Designing a minibinder against a Flavobacterium LytTR domain

A tyrosine on a short loop between two strands is the landmark of this site on a LytTR family DNA-binding domain-containing protein from Flavobacterium. The starting binder, 70 residues long, meets that tyrosine, pairs a strand with the target strand leading up to it, and lays its N-terminal loop and third helix on the surface nearby. Every structure and every effect on binding described here is a computer prediction, with nothing measured.

Target: MQINKNRKSFILCVKSYGDHRYIDSNEICYFQADNNSTDIHLKNGEMITAFKTLKHFETVLSNPFIRIHNSYIVNRNYISRIHTGNSLCYIKKTTIKLPFSKSYKANVDFIISEFANENYIET

Starting binder: PNFFPNRNQSIEEQEAQLDAVDNPRAREARRIYRAAKAAGLSGRRLKRLLLMLVLIAMGVEVTVIPRPSQ

The predicted pose of the binder on its target:
């Protein structure tokens, strides 16, 4: 029997000027690169900008975060739809659509195979 | 006050964040920002510089804390 203890979540601690914010990984929808910084997009619509590259986050993040584009790491649990024809990944309960690229096709194919039911696949 | 910067804040909000930080990095960051403005940097390039200076001055650190097994 699997209980909450077996689920892989982590805490993202963001420290800024003596303030600390502890963000459960299940609150994070995706990461978006812009030059030398990364925007952390939370489920409540909040965004926090960190002075770390997306590559840094790729090396320290684990499931359910998967890189799908040079500019995006997505939380698999927030994907509502993958549209392969337009190379778009849709984010649950939002109008946000993240592009994915050929360079990350293997990662996107892996996501599709894990969600092998009609709810996660679009033509 | 919110000390967690983000890219979409206005220039005015980011300037206020930088002014609110009391440390040597913030003082240097403000000096750099004023010098850039005096040198004619403006628009998107100035906004990008300001965001970087705010992140540095606030010492924004991000750490992944795995769930301990102990």
């Amino acid at each position: 029997m699997q209980i909450n203890k077996n689920r892989k979540s982590f805490i993202l601690c963001v420290k800024s000027y003596g303030d600390h914010r502890y963000i459960d990984s299940n609150e994070i929808c995706y990461f978006q690169a812009d030059n030398n910084s990364t925007d952390i997009h939370l489920k409540n619509g909040e965004m926090i900008t960190a002075f770390k590259t997306l590559k840094h986050f790729e090396t320290v993040l684990s499931n359910p975060f998967i890189r799908i584009h040079n500019s995006y790491i997505v939380n698999r649990n927030y994907i509502s739809r993958i549209h392969t024809g337009n190379s778009l990944c849709y984010i649950k309960k939002t109008t946000i659509k993240l592009p994915f690229s050929k360079s990350y096709k293997a990662n996107v194919d892996f996501i599709i195979s894990e969600f092998a039911n009609e709810n996660y696949i679009e033509t | 006050p919110n000390f967690f910067p983000n890219r979409n804040q206005s220039i005015e909000e980011q300037e206020a964040q930088l002014d609110a930080v009391d440390n040597p990095r913030a003082r240097e960051a403000r000096r750099i920002y004023r010098a850039a403005k005096a040198a004619g940097l403006s628009g998107r390039r100035l906004k990008r510089l300001l965001l970087m200076l705010v992140l540095i001055a606030m010492g924004v650190e991000v750490t992944v804390i795995p769930r301990p097994s102990q």

Each design is compared with the parent sequence, the best one up to that point. Edits always refer to the binder.

Design 1. M52R/R67P leaves the modelled interaction about the same. In the binder's third helix, Arg52 rests on target Phe51 as the methionine did. In the C-terminal loop, Arg67 had a hydrogen bond to target Ser9 and a salt bridge to target Asp24, whereas proline lies against target Lys8 and Phe10. This may be an even trade of polar bonds for packing, and the parent sequence stays.

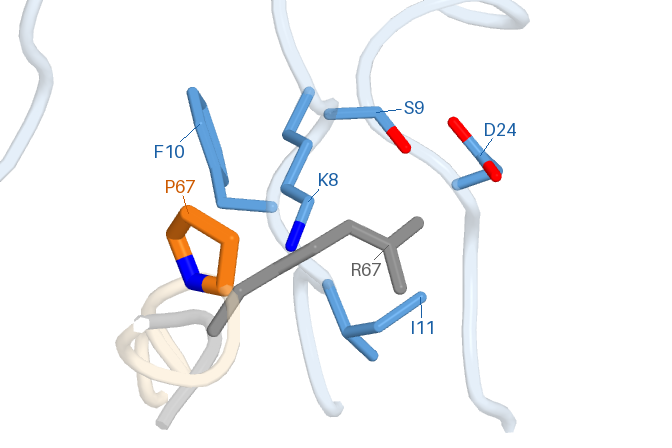
R67P near target Lys8, Ser9, Phe10 and Asp24, with the old side chain gray, the new one orange and target residues blue. The close-ups each come from a single predicted structure, whose polar contacts are dashed; the discussion ignores those that don't recur across predictions.

Design 2. I56Y/T63I gives a predicted loss and is dropped. Ile56, in the third helix, touched target Phe51, but the larger tyrosine finds no lasting contact. On the binder's strand, Ile63 keeps the backbone pairing with target Cys13 and adds contact with target Lys15. A poor fit for tyrosine is plausible, although either edit could be responsible.

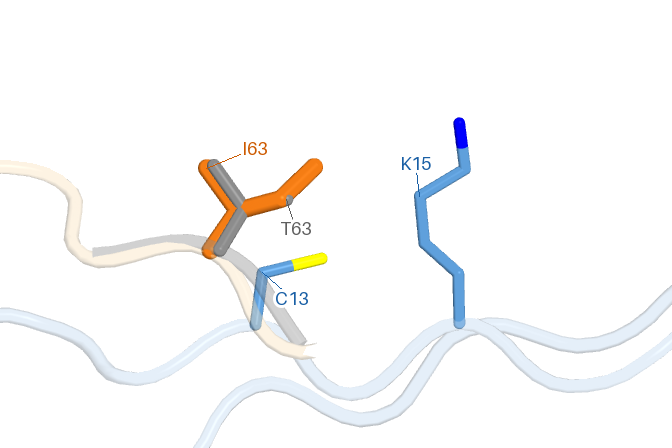
T63I with target Cys13 and Lys15.

Design 3. L55H/E61F makes little predicted difference and is not kept. In the third helix, His55 covers target Thr49 and Phe51 as leucine did, and adds a hydrogen bond to the Thr49 backbone. Phe61 retains the strand's backbone bond to target Lys15, with no new partner for its ring. Small contacts come and go elsewhere, perhaps cancelling out.

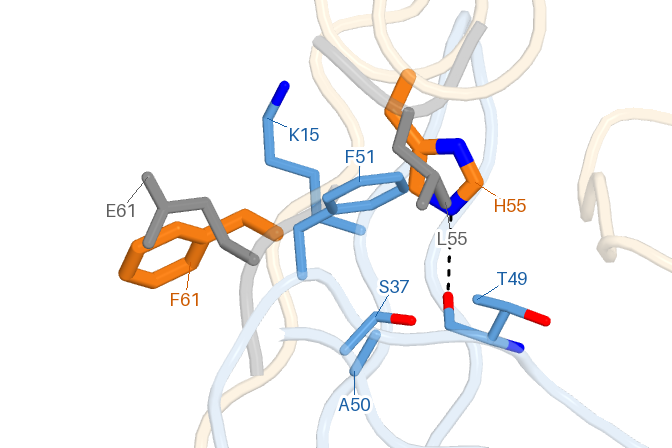
L55H/E61F with target Lys15, Thr49, Ala50 and Phe51.

Design 4. M52R alone is essentially neutral in the prediction, so the parent sequence stands. Both side chains lie on target Phe51. Arginine's aliphatic stem can probably do what methionine does against an aromatic ring, and its charge picks up no salt bridge.

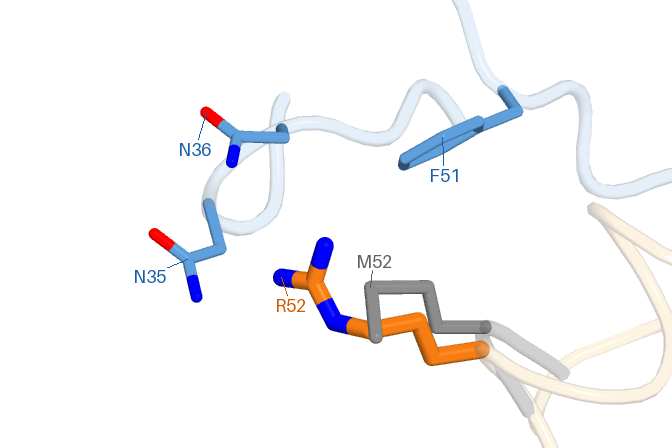
M52R with target Asn35, Asn36 and Phe51.

Design 5. With D22L/M58L the modelled interaction gets much weaker, and the pair is discarded. Binder Asp22, in a loop, and Met58, in the third helix, both made hydrogen bonds to target Tyr17 involving the backbone. The variant has no reliable binding pose, so its contacts cannot be read. The original side chains may help shape the binder around that tyrosine.

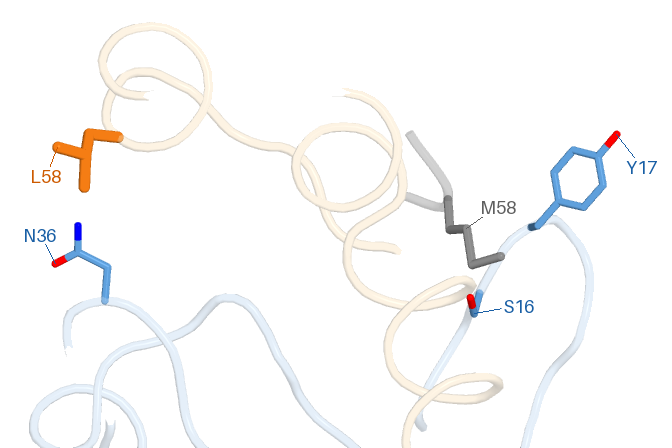
M58L laid onto the earlier design's pose, with target Ser16, Tyr17 and Asn36.

Design 6. T63W brings no clear predicted change and is left behind. Tryptophan preserves the backbone pairing with target Cys13 and spreads over Cys13 and Lys15, while binder Ile56 leaves target Phe51. This strand position evidently has room for a large ring, but the extra coverage earns no net benefit.

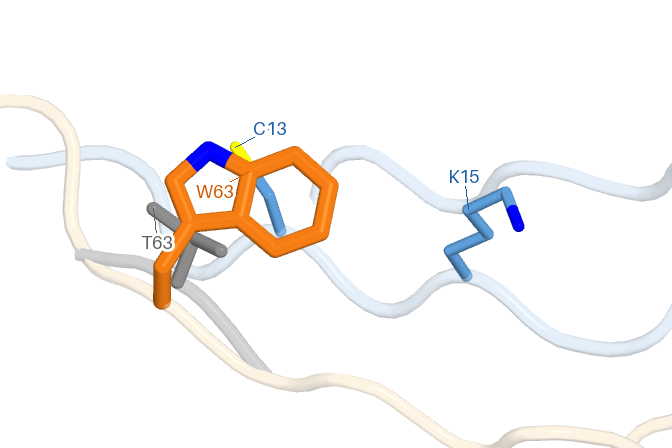
T63W with target Cys13 and Lys15.

Design 7. D22K/V62L holds the modelled interaction level and is not adopted. Lys22 still makes the backbone hydrogen bond to target Tyr17, so a negative charge seems unnecessary there. Val62 points from the strand into a hydrophobic patch of target Leu12, Val14 and Phe57. Leucine keeps these and reaches target Ala50 and Lys52, but binder Ile65 loses its packing on target Ile11 and Cys13, a possible offset.

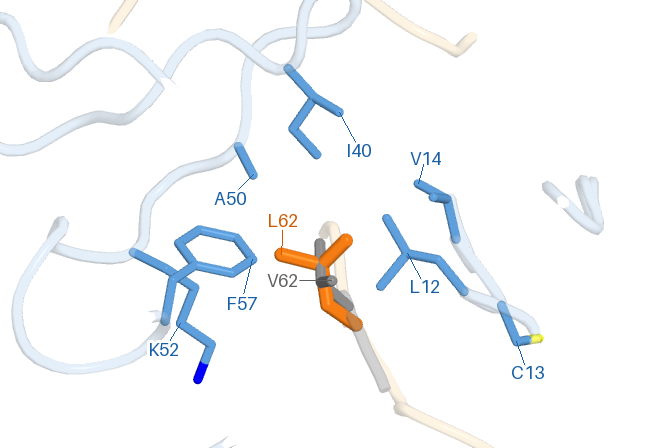
V62L with target Leu12, Val14, Ala50, Lys52 and Phe57.

Design 8. F4Y/P24E yields a predicted gain and becomes the parent sequence. Phe4, in the N-terminal loop, sat against target Val14, Ser16, Asp19, His20 and Arg21. Tyrosine keeps all but His20 and adds hydrogen bonds to Asp19 and the Val14 backbone, so a ring with a hydroxyl seems well matched to this partly polar surface. Position 24, in the second helix, has no persistent target contact as either residue. Tyr4 is the likelier cause, though an indirect contribution from Glu24 cannot be excluded.

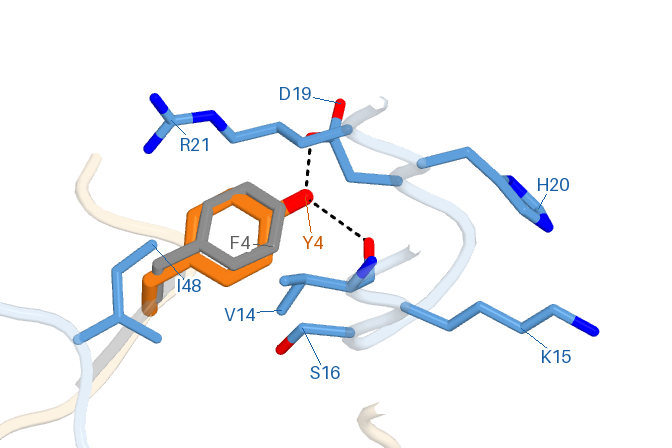
F4Y with target Val14, Ser16, Asp19, His20 and Arg21.

Design 9. V62M produces neither a predicted gain nor a loss, and valine stays. Methionine keeps the contacts that valine makes in this parent with target Leu12, Val14, Ile40 and Ala50, and exchanges Phe57 for Ile48. The patch appears to accept several aliphatic shapes without rewarding length.

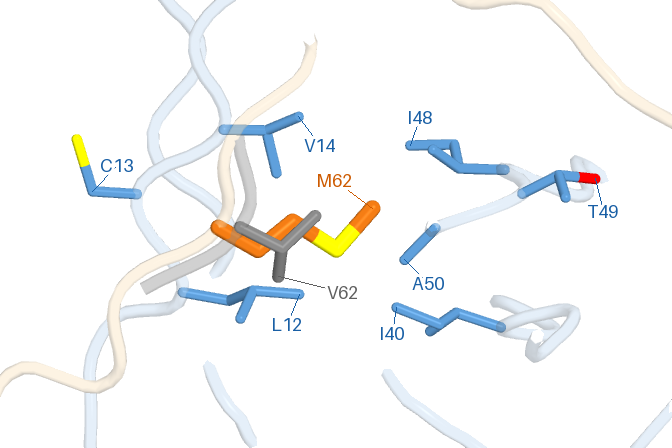
V62M with target Leu12, Val14, Ile40, Ile48 and Ala50.

Design 10. R7L/L51N causes a large predicted loss and is set aside. Binder Arg7 reached from the N-terminal loop to form salt bridges with target Asp34 and Asp39, while Leu51, in the third helix, only grazed target Thr49. No dependable pose emerges. Placing a hydrocarbon side chain opposite two carboxylates is the obvious suspect, but asparagine could also unsettle the helix.

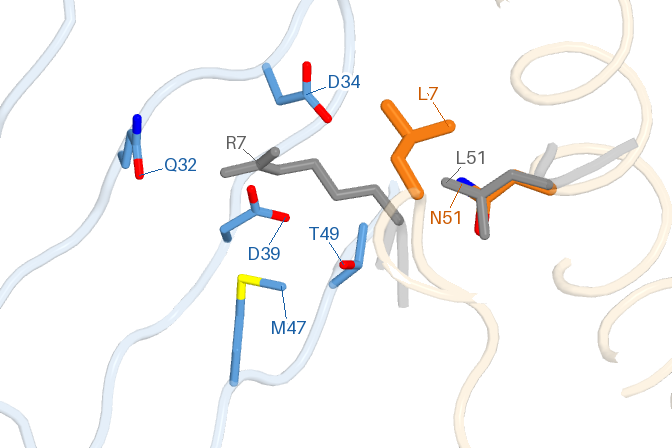
R7L/L51N laid onto the earlier design's pose, with target Gln32, Asp34, Asp39 and Thr49.

Design 11. Under E61Q the modelled interaction is practically unchanged, and the edit is not retained. Glutamine pairs with target Lys15 through the backbone just as glutamate did, which probably explains why the charge is dispensable in this parent. Binder Tyr4 loses its bond to the target Val14 backbone at no evident cost.

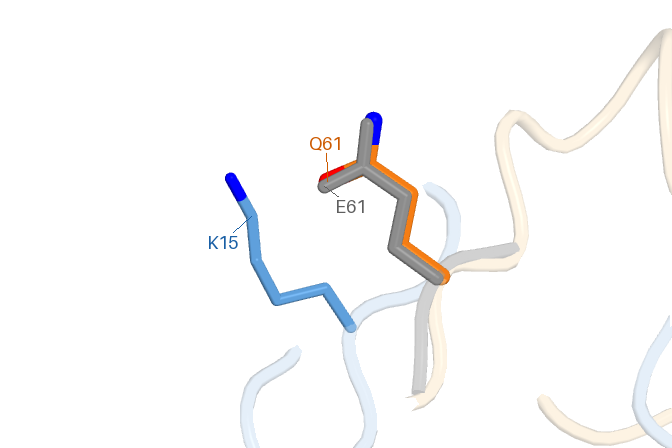
E61Q with target Lys15.

Design 12. F3Y/N23L weakens the modelled interaction sharply, leaving the parent sequence in place. Binder Phe3 lay against target Tyr17 and Asp19, with a backbone hydrogen bond to Ser16, and loop residue Asn23 only brushed Tyr17. The variant cannot be placed on the target with confidence. Either the added hydroxyl fits badly or leucine disturbs its loop, and the contacts do not say which.

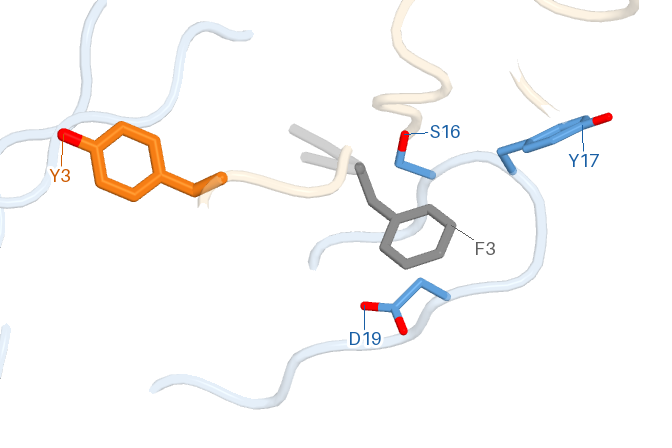
F3Y laid onto the earlier design's pose, with target Ser16, Tyr17 and Asp19.

Design 13. For F3W/P5A the predicted loss is large, and neither edit is kept. Tryptophan puts a bigger ring where Phe3 met target Tyr17 and Asp19. Binder Pro5 made only glancing contact with target Ser16 and Thr49, but may stiffen the loop. Again there is no trustworthy pose. Both replacements of Phe3 fare badly, which suggests a need for phenylalanine, although each came with a second edit.

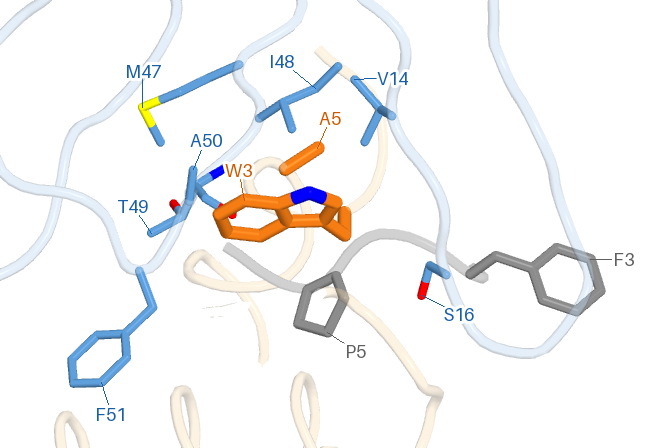
F3W/P5A laid onto the earlier design's pose, with target Ser16, Thr49 and Phe51.

Design 14. M52R/R67P, now on the parent carrying Tyr4 and Glu24, makes the modelled interaction stronger, and both edits are carried forward. Arg52 again stays on target Phe51. Pro67 gives up arginine's hydrogen bond to target Ser9 and packs along Lys8, Ser9 and Phe10. Elsewhere, binder Asn6 bonds to the target Met47 backbone and binder Val64 reaches target Phe57. Why does the pair help now, when it was neutral in design 1? Arg67 has no salt bridge to target Asp24 in this parent, so replacing it may cost less, though the two edits are not separated here.

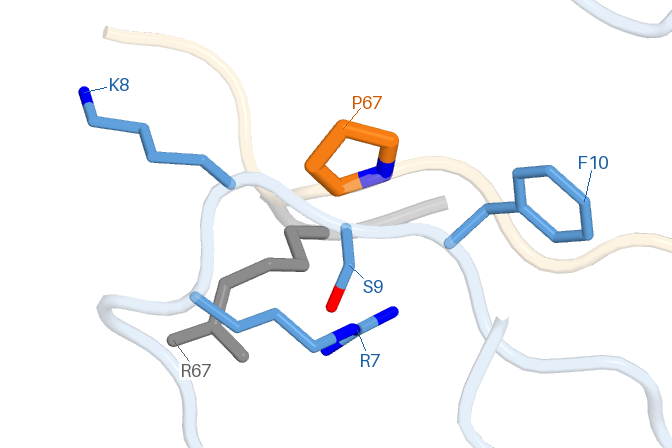
R67P with target Arg7, Lys8, Ser9 and Phe10.

Design 15. E61V/V62I results in a predicted loss and is dropped. In this parent Glu61 has a salt bridge to target Lys52, which valine cannot make, although the backbone pairing with target Lys15 survives. Ile62 packs on the same residues as valine but loses a backbone hydrogen bond to Lys52. Losing both links may explain why this design suffers when earlier edits at these positions did not.

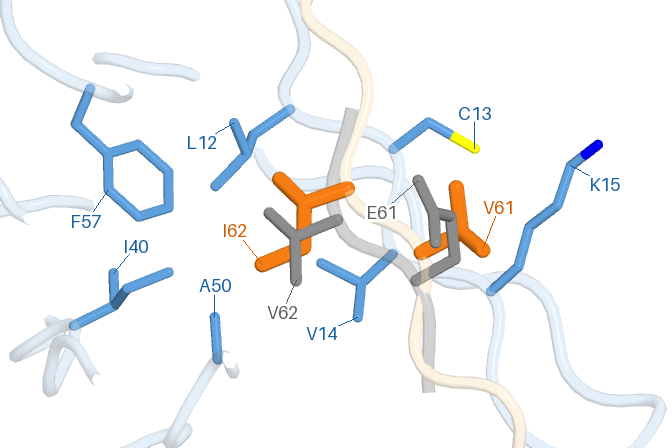
E61V/V62I with target Leu12, Val14, Lys15, Ala50 and Phe57.

Design 16. The modelled interaction gets weaker with N23Y/V64F, so the parent sequence remains. Tyr23 lacks even asparagine's faint contact with target Tyr17. On the strand, Val64 nestled among target Phe10, Phe57, Val60 and Leu61, and phenylalanine exchanges Leu61 for Leu12. Binder Val62 comes away from target Val14, and binder Pro68 from target Lys5 and Arg7. The ring may be crowding the strand, though Tyr23 could share the blame.

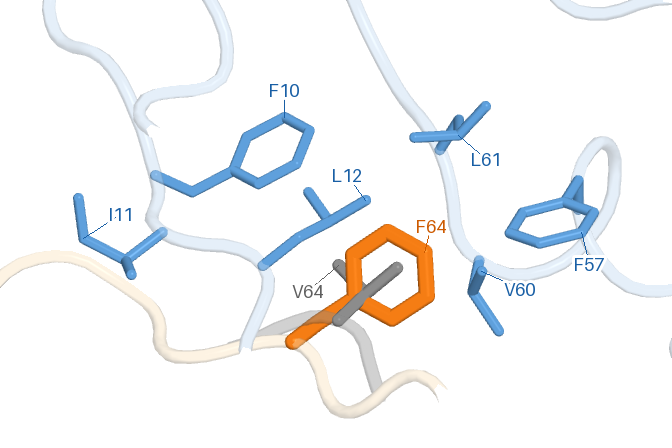
V64F with target Phe10, Leu12, Phe57, Val60 and Leu61.

Design 17. R7H/I65L shows a predicted loss and is not carried forward. Binder His7 makes hydrogen bonds to target Asp34 and Asp39 in place of arginine's salt bridges, and a shorter, mostly neutral side chain probably suits this acidic pair less well. On the strand, Leu65 keeps its contacts with target Ile11 and Cys13 but loses a backbone bond to target Arg7, so it may contribute too.

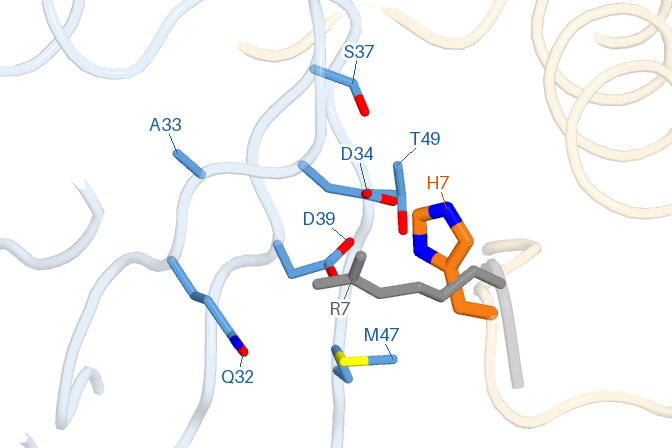
R7H with target Gln32, Asp34 and Asp39.

Design 18. Q14L delivers a predicted gain and becomes the parent sequence. Neither glutamine nor leucine holds a contact with the target from this position in the first helix. Elsewhere, binder Arg7 adds packing on target Asp39, and binder Val60 meets target Ser16. Leucine favors helices and might steady the fold, but no direct contact explains the result.

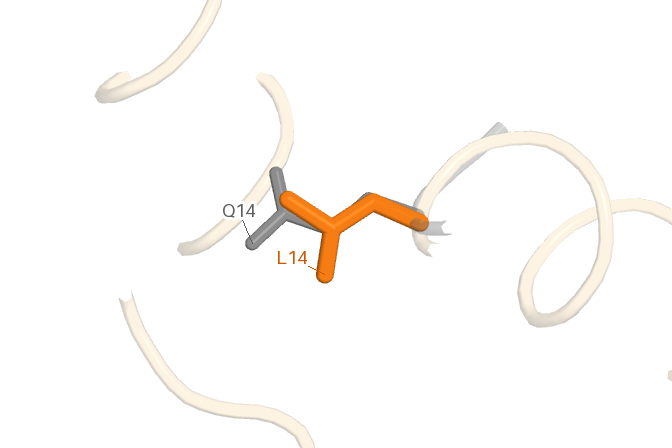
Q14L, with no target residue close enough to be drawn.

Design 19. N23S/S42R leaves the modelled interaction much as it was and is not kept. Both are loop positions. Ser23 gives up a marginal touch on target Tyr17, and position 42 has no regular target partner before or after. Binder Asp22 loses its bond to Tyr17 while binder Ile56 regains target Phe51, with little apparent consequence.

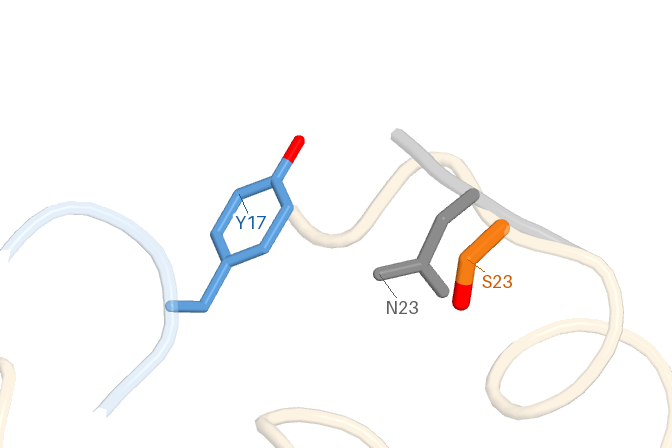
N23S with target Tyr17.

The best sequence overall is design 18, which carries F4Y/Q14L/P24E/M52R/R67P. It shows a large predicted gain over the start, and its interface is modelled with confidence.

Final binder: PNFYPNRNQSIEELEAQLDAVDNERAREARRIYRAAKAAGLSGRRLKRLLLRLVLIAMGVEVTVIPPPSQ

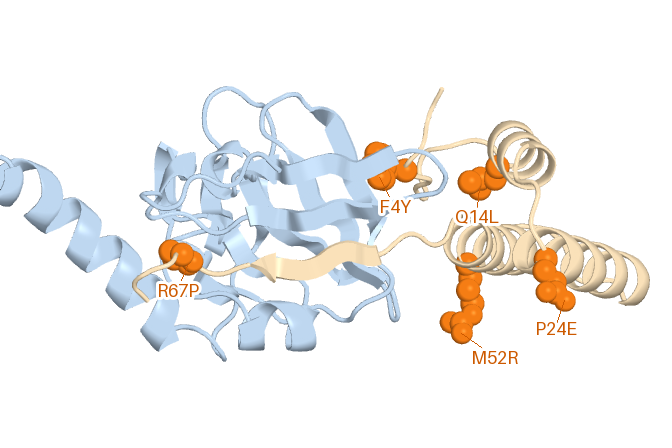
The final complex, with the target pale blue, the binder pale orange and side chains that differ from the start as orange spheres.

The predictions favor a binder that pairs its strand, at positions 61, 63 and 65, with the backbone of target Lys15, Cys13 and Ile11. Between these, positions 62 and 64 call for aliphatic side chains against the patch around target Phe57. Valine serves at both, and leucine or methionine was tolerated at 62. Position 63 accepts bulk without benefit, and glutamate is worth keeping at 61 where it can reach target Lys52.

In the N-terminal loop, the predictions favor phenylalanine at 3 and tyrosine at 4 beside target Asp19, and arginine at 7 facing target Asp34 and Asp39. They also favor keeping the hold of Met58 on target Tyr17, a long side chain at 52 on target Phe51, and, in the later sequence context, proline at 67 along target Lys8 to Phe10. Leucine at 14 helps in the model from outside the interface.

The changes to avoid are removing the charge at 7, enlarging the ring at 3, putting aromatics at 56 or 64, and introducing leucines at 22 and 58 together. Each of these warnings rests on paired edits, so the blame on any one residue remains an inference.